# Shaping a Nanobody to a Post-SET Domain-Containing Protein

A methionine, set in a strand between a leucine and a pair of glutamates, marks the site examined here. The target is a Post-SET domain-containing protein from Actinomycetota, possibly a single domain of it, and the binder is a nanobody (VHH).

Target sequence: MEAGQDWERKAFACECSDPSCRELVEITPDEHDFVRRVPNRRVVRVGHADYENERVLMEEPGRFQVVERF

Starting nanobody: QVQLQESGGGLVQAGGSLRLSCAASGRTSNILGMGWFRQAPGKEREFVATISMIGGSTYYTDSVKGRFTISRDNAKNTVYLQMNSLKPDDTAVYYCAAGPNFFMTYNRESEYDYWGQGTQVTVSS

The two are predicted to dock like this:
Amino acid sequence: MEAGQDWERKAFACECSDPSCRELVEITPDEHDFVRRVPNRRVVRVGHADYENERVLMEEPGRFQVVERF
Amino acid sequence: QVQLQESGGGLVQAGGSLRLSCAASGRTSNILGMGWFRQAPGKEREFVATISMIGGSTYYTDSVKGRFTISRDNAKNTVYLQMNSLKPDDTAVYYCAAGPNFFMTYNRESEYDYWGQGTQVTVSS
Repeated sequence: MEAGQDWERKAFACECSDPSCRELVEITPDEHDFVRRVPNRRVVRVGHADYENERVLMEEPGRFQVVERF
Repeated sequence: QVQLQESGGGLVQAGGSLRLSCAASGRTSNILGMGWFRQAPGKEREFVATISMIGGSTYYTDSVKGRFTISRDNAKNTVYLQMNSLKPDDTAVYYCAAGPNFFMTYNRESEYDYWGQGTQVTVSS
């Protein structure tokens, strides 16, 4: 992890399709905004993707995935 | 779609430093990873470094670890390659590459859809 980035990370709710999910993802607000510039993209905990309805575009191991809904 | 423009190449003595830049323009929301490859005369193009545009993870080929640092500025859609302790073996055309996906194993040319024209780096003794 690059120096100087931890204090800019904020907790965002995992955006998976499980309405009972209480998991958090720590990313910067700028990173979250970048993902959400594409309306059908979401940031989820690793392992929370709905593979029937989403494809995984990227993964930060142990942290999060970015998914795109079909 | 996406255009990539490298800059910062040049001639430098061994032991010196250069900083390469790559600015992306166009539909940059399609880019989740960016990186650098290089091609020396008579050789195949090889992976140098890559960075995740969202999570910030970086990966390097072994021969540049500890000497080169890739970094990003998402506001400018730009990545940088700081090259320190340069050696004559680092002489090559350096190409910026960008792709729509990023995973830990993304060190192959086929993982990247967009390519710059290249910038020459020459390291003299």

Residues are numbered sequentially along each chain, not by an antibody convention. The methionine is the target's Met58, and its strand lies near a helix bearing Glu31, Phe34 and Val35. At the outset, the binder's Leu32, Ile54 and Phe103 touch Met58, while CDR2 hydrogen-bonds to the target's Glu60.

All structures and outcomes here are computational predictions, not experimental measurements. Each candidate is built on and compared with the template, the best design up to that point.

## 1. G33A, F102Y and F103T

Together, G33A in CDR1 and F102Y and F103T in CDR3 rank worse than the template. Binder Gly33 has no lasting target contact, but Phe102 pairs its backbone with target Leu57 and Glu59, and Phe103 covers the strand from Val56 to Glu59. The candidate cannot be placed reliably. Losing the Phe103 ring is a plausible cause, although the replacements cannot be separated.

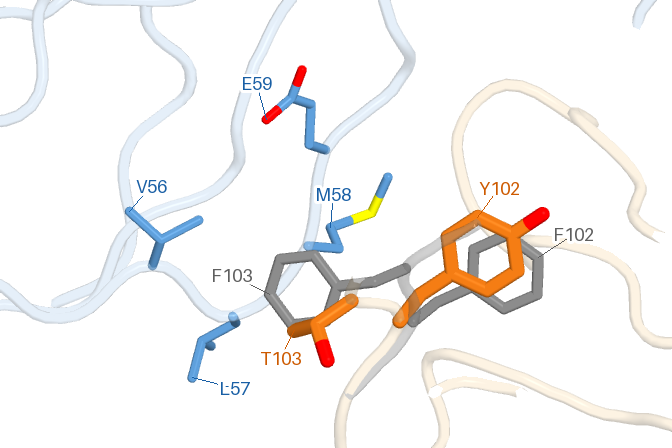
F102Y and F103T beside target Val56, Leu57, Met58 and Glu59, with old side chains in gray, new ones in orange and target residues in blue. The close-ups each come from a single predicted structure, whose polar contacts are dashed; the text goes by what most predictions agree on, which may be fewer bonds.

## 2. N30F

The calculation favors N30F in CDR1. The binder's asparagine makes no consistent contact, whereas phenylalanine rests against target Val38. This new nonpolar contact appears to outweigh some losses: the backbones of binder Gly56 and Ser57 release target Glu60, and Phe103 leaves target Glu59. The candidate becomes the template.

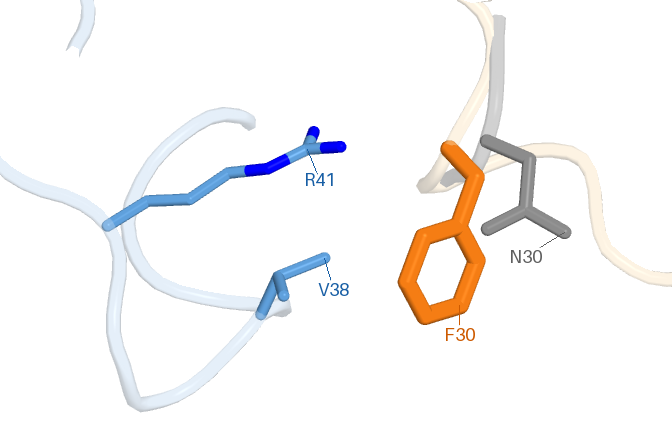
N30F with target Val38 and Arg41.

## 3. S52N and F103T

Combining S52N in CDR2 with F103T in CDR3 gives a candidate that ranks worse. Binder Asn52 keeps the serine's hydrogen bond to target Glu60 and adds one to the backbone of Glu59. Thr103, however, only grazes target Leu57, where phenylalanine covers Val56, Leu57 and Met58. Binder Ile54 also loses target Met58. Reduced nonpolar coverage probably costs more than the added hydrogen bonding returns.

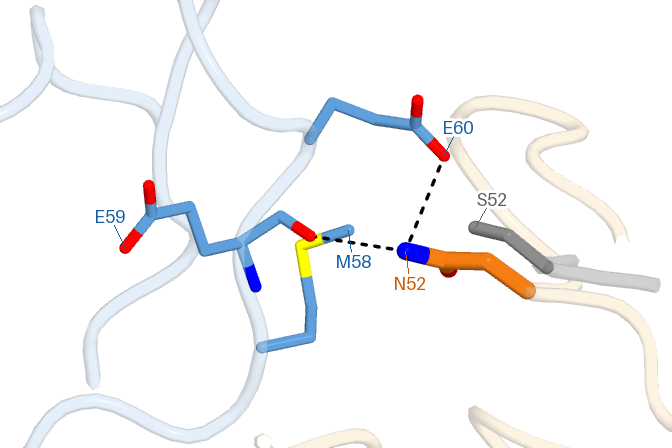
S52N with target Met58, Glu59 and Glu60.

## 4. F102Y

On its own, F102Y in CDR3 ranks about level with the template, which is kept. Tyrosine makes the same backbone hydrogen bonds to target Leu57 and Glu59 as phenylalanine. Because these bonds belong to the main chain, an extra hydroxyl on the ring would be expected to matter little.

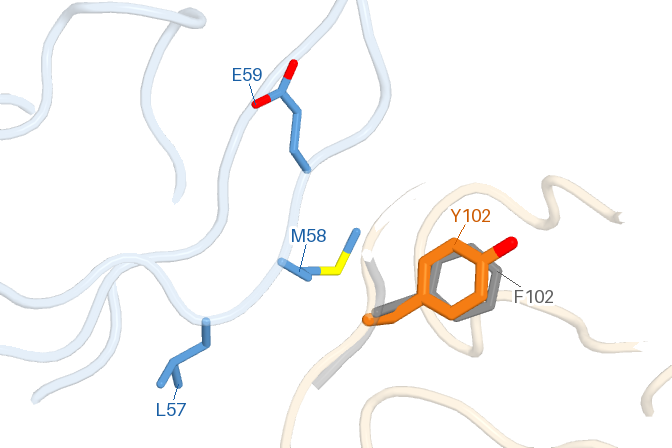
F102Y with target Leu57, Met58 and Glu59.

## 5. S57H

S57H in CDR2 is disfavored by the calculation. The binder's serine hydrogen-bonds to target Glu60, and with histidine there, no dependable complex emerges. Histidine can also donate a hydrogen bond, but its bulkier ring may be unable to reach the carboxylate from the same position.

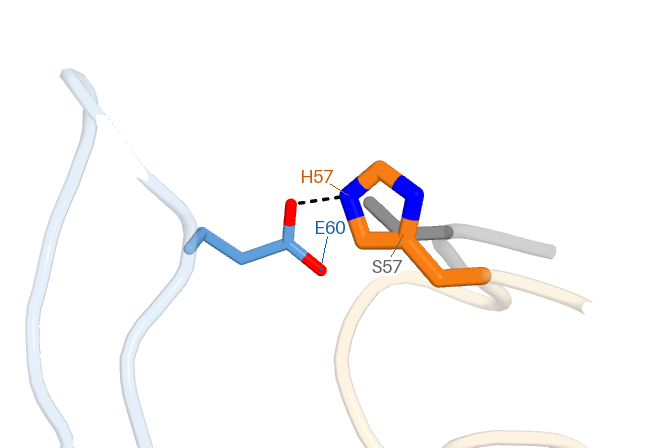
S57H with target Glu60.

## 6. L32N

With L32N in CDR1, the design ranks far worse. The binder's leucine lies against target Leu57 and Met58, while the asparagine candidate has no well-defined position on the target. The two side chains are similar in size, so polarity is the likely problem: an amide gives up water here and finds little to bond with.

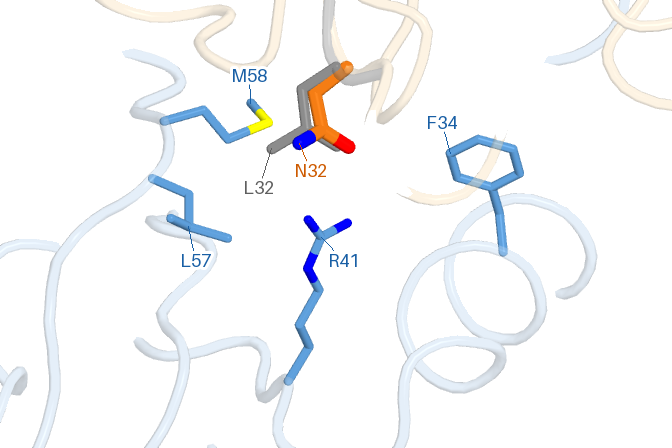
L32N, with the candidate laid onto the earlier design's pose, beside target Phe34, Arg41, Leu57 and Met58.

## 7. G55S

The calculation strongly disfavors G55S in CDR2. In the template, the backbone of binder Gly55 hydrogen-bonds to target Glu31. With serine, the modelled complex becomes uncertain. Glycine fits tight spaces and adopts backbone angles that are difficult for other residues, and either property may be needed here.

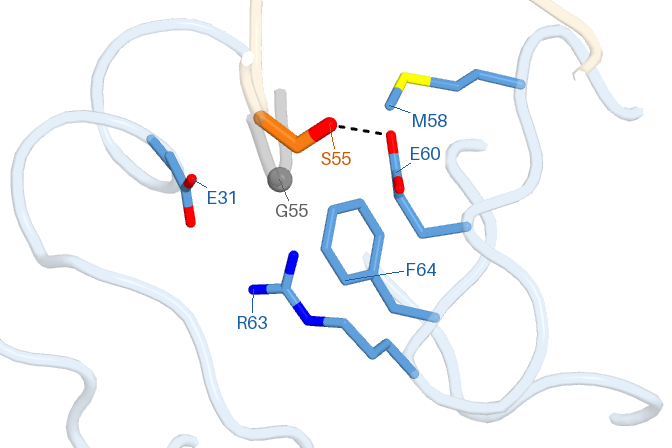
G55S with target Glu31, Met58, Glu60, Arg63 and Phe64.

## 8. S52N and M53W

The CDR2 pair S52N and M53W ranks better. Binder Asn52 retains the bond to target Glu60, reaches the backbone of Glu59 and leans on Met58. Trp53 settles against target Phe34, whereas methionine only brushes it and Glu31. An aromatic partner for Phe34 and an amide beside the strand both make chemical sense, but neither is tested alone.

The surroundings adjust too. Binder Phe30 and Leu32 engage target Arg41 as Ser29 releases it, and Ile54 reaches target Ile27. In CDR3, Asn101 loses its bond to target Leu57 and Phe103 leaves target Val56. Both replacements enter the template.

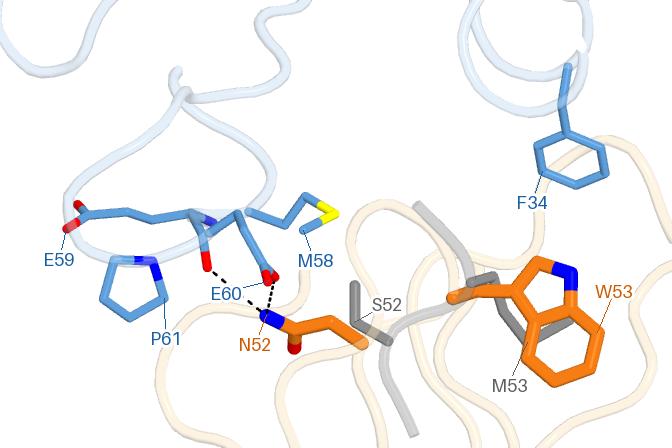
S52N and M53W with target Phe34, Met58, Glu59, Glu60 and Pro61.

## 9. T28H and M104L

T28H in CDR1 with M104L in CDR3 ranks worse. Either residue at binder position 28 merely skims target Phe34. The larger change is at 104, where methionine now covers target Val56, Leu57 and Met58, but leucine holds no contact. Binder Pro100 also loses its backbone bond to target Arg41. The shorter, branched leucine may be unable to follow the strand as methionine does, though an effect of His28 is not excluded.

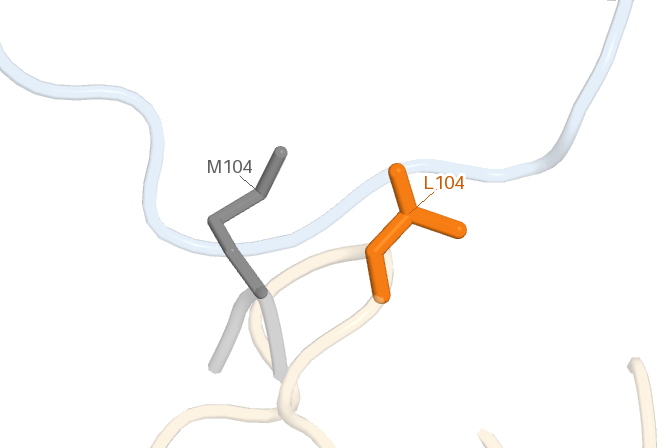
M104L, with the old binder laid onto the new pose and no target residue close enough to be drawn.

## 10. N101E

N101E in CDR3 leaves the ranking essentially unchanged, and the template stands. The binder's asparagine has only glancing contact with target Arg41, Arg55 and Leu57, and glutamate has the same with the latter two. No salt bridge forms, which suggests that placing an acid near arginines achieves little unless the charged groups meet.

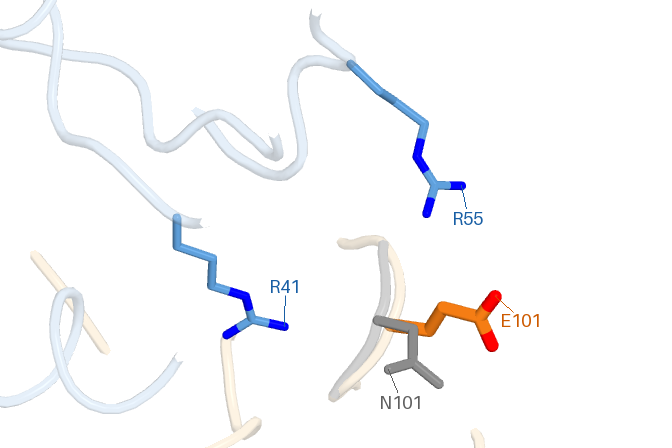
N101E with target Arg41 and Arg55.

## 11. I54W

I54W in CDR2 is heavily disfavored. Binder Ile54 sits in a hydrophobic cluster of target Ile27, Phe34, Val35, Met58 and Phe64, and the tryptophan candidate finds no convincing placement. Tryptophan is also largely nonpolar, so its broad, rigid ring is probably too large for a space that isoleucine already fills.

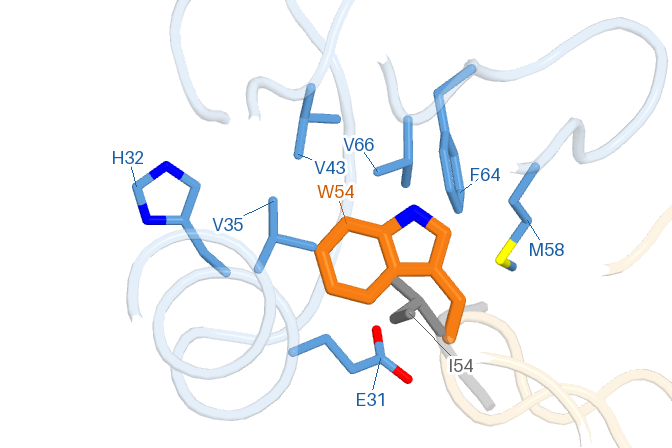
I54W with target Glu31, His32, Val35, Val43, Met58, Phe64 and Val66.

## 12. S29D, F102Y and N107Y

The combination of S29D in CDR1 with F102Y and N107Y in CDR3 ranks far worse. Binder Asp29 forms a salt bridge with target Arg37 and a backbone bond to Arg41, where serine makes only slight contacts. Tyr102 pairs its backbone with target Leu57 and Glu59, whereas Phe102 in this template rests on Arg55. Position 107 stays clear of the target either way.

Binder Phe103 returns to the strand, but Phe30 and Leu32 lose their contacts with target Arg41, and Asn52 leaves Met58. These mixed changes do not readily explain so large a decline.

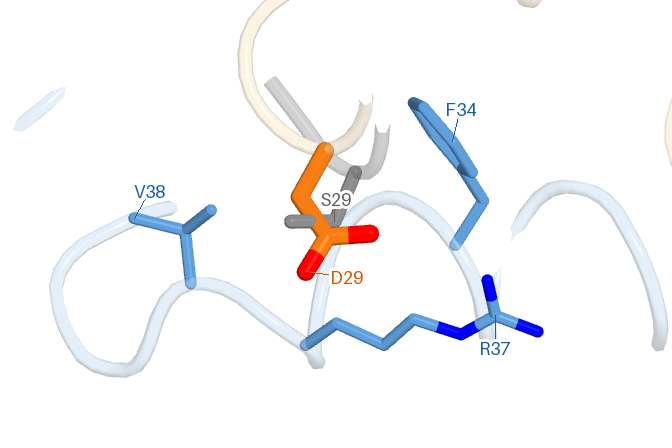
S29D with target Phe34, Arg37 and Val38.

## 13. I31L, I54L and S57A

I31L in CDR1, joined by I54L and S57A in CDR2, is strongly disfavored by the calculation. Binder Ile31 is marginal to target Phe34, but Ile54 fills the hydrophobic cluster and Ser57 bonds to target Glu60 through both backbone and side chain. No trustworthy complex is obtained. Leucine branches differently from isoleucine and alanine lacks the hydroxyl, so either CDR2 replacement could be responsible.

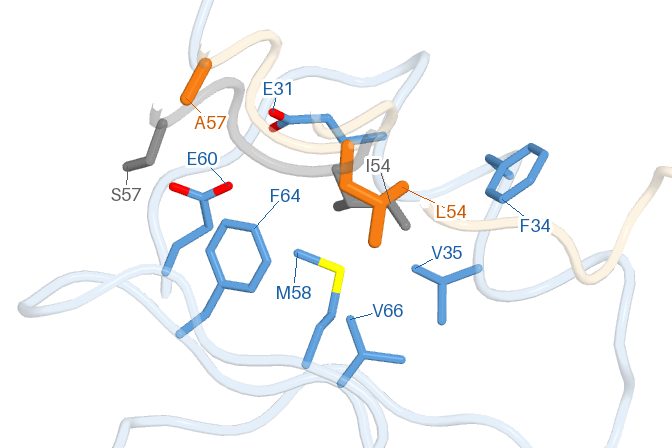
I54L and S57A with target Glu31, Phe34, Val35, Met58, Glu60, Phe64 and Val66.

## 14. N52D

The candidate carrying N52D in CDR2 ranks far worse. Binder Asn52 touches target Met58 and hydrogen-bonds to Glu60 and the backbone of Glu59; with aspartate, the binder's position is unresolved. Serine and asparagine are both neutral hydrogen-bond donors. Aspartate has nearly the shape of asparagine, but its charged side chain cannot donate and is probably repelled by the glutamates.

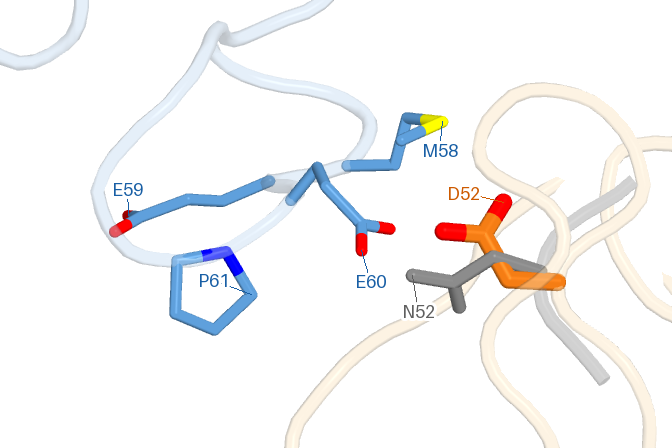
N52D with target Met58, Glu59, Glu60 and Pro61.

## 15. S29D, P100V and T105D

S29D in CDR1, this time with P100V and T105D in CDR3, is favored by the calculation. Binder Asp29 again exchanges the serine's slight contacts for a salt bridge with target Arg37. Val100 keeps the proline's backbone bond to target Arg41, position 105 has no persistent contact before or after, and Met104 extends to target Glu59.

The salt bridge is the most visible gain, yet it also forms in candidate 12, so it cannot guarantee a better ranking or take sole credit. All three replacements are carried forward.

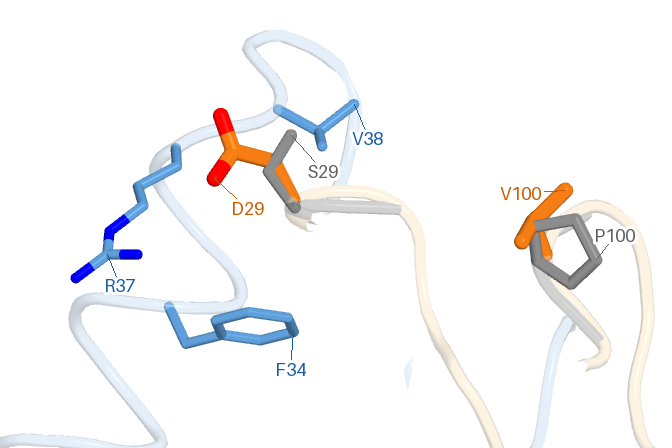
S29D and P100V with target Phe34, Arg37 and Val38.

## 16. G55P

G55P in CDR2 ranks far worse. Proline touches target Glu60 and Phe64 but gives up the glycine's backbone hydrogen bonds to Glu31 and Arg63. Binder Ile54 shifts from target Phe34 toward Glu31 and Val66, and Asn52 loses the backbone of target Glu59. Proline has no amide hydrogen, but since serine is also disfavored, the shared cause is more likely a need for glycine's small size or flexibility.

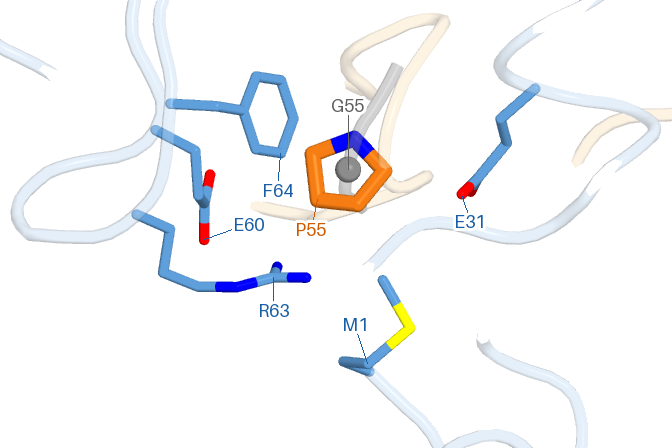
G55P with target Met1, Glu31, Glu60, Arg63 and Phe64.

## What the target asks of a binder

Candidate 15 is the best design. It carries S29D, N30F, S52N, M53W, P100V and T105D, ranks far better than the starting nanobody and has a confidently predicted interface.

Final nanobody: QVQLQESGGGLVQAGGSLRLSCAASGRTDFILGMGWFRQAPGKEREFVATINWIGGSTYYTDSVKGRFTISRDNAKNTVYLQMNSLKPDDTAVYYCAAGVNFFMDYNRESEYDYWGQGTQVTVSS

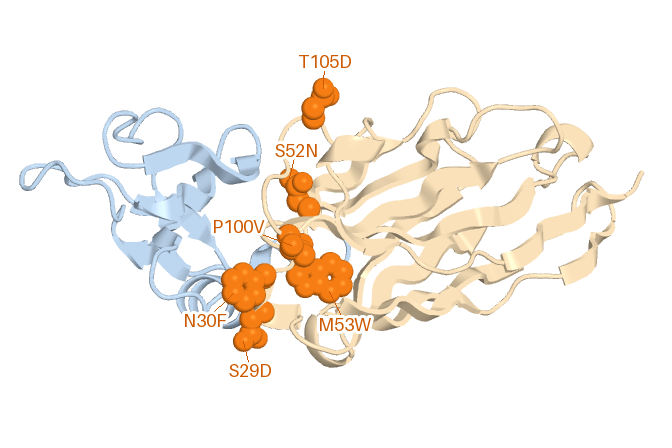
The whole final complex, with the target in pale blue, the binder in pale orange and side chains that differ from the start as orange spheres.

The predictions favor a closely fitted nonpolar center around the target's Met58 and Phe34. Binder Ile54 occupies the hydrophobic cluster, Leu32 and Met104 cover target Leu57 and Met58, and the aromatic Phe30 and Trp53 meet target Val38 and Phe34, respectively.

Around this center, they favor neutral donors at binder positions 52 and 57 facing target Glu60, and glycine at 55, whose backbone reaches target Glu31 and Arg63. Binder Asp29 and framework Arg72 complement the charges of target Arg37 and Glu31. The backbones of binder residues 30 and 100 hold target Arg41, and that of Phe103 pairs with target Leu57.

The calculations argue against a polar amide at binder position 32, an acid at 52, a bulky ring at 54 or 57, and serine or proline at 55. Threonine at 103 and leucine at 104 are also suspect, although they appear only in combinations. Overall, the predictions favor adding contacts at the rim while preserving the fit of the center.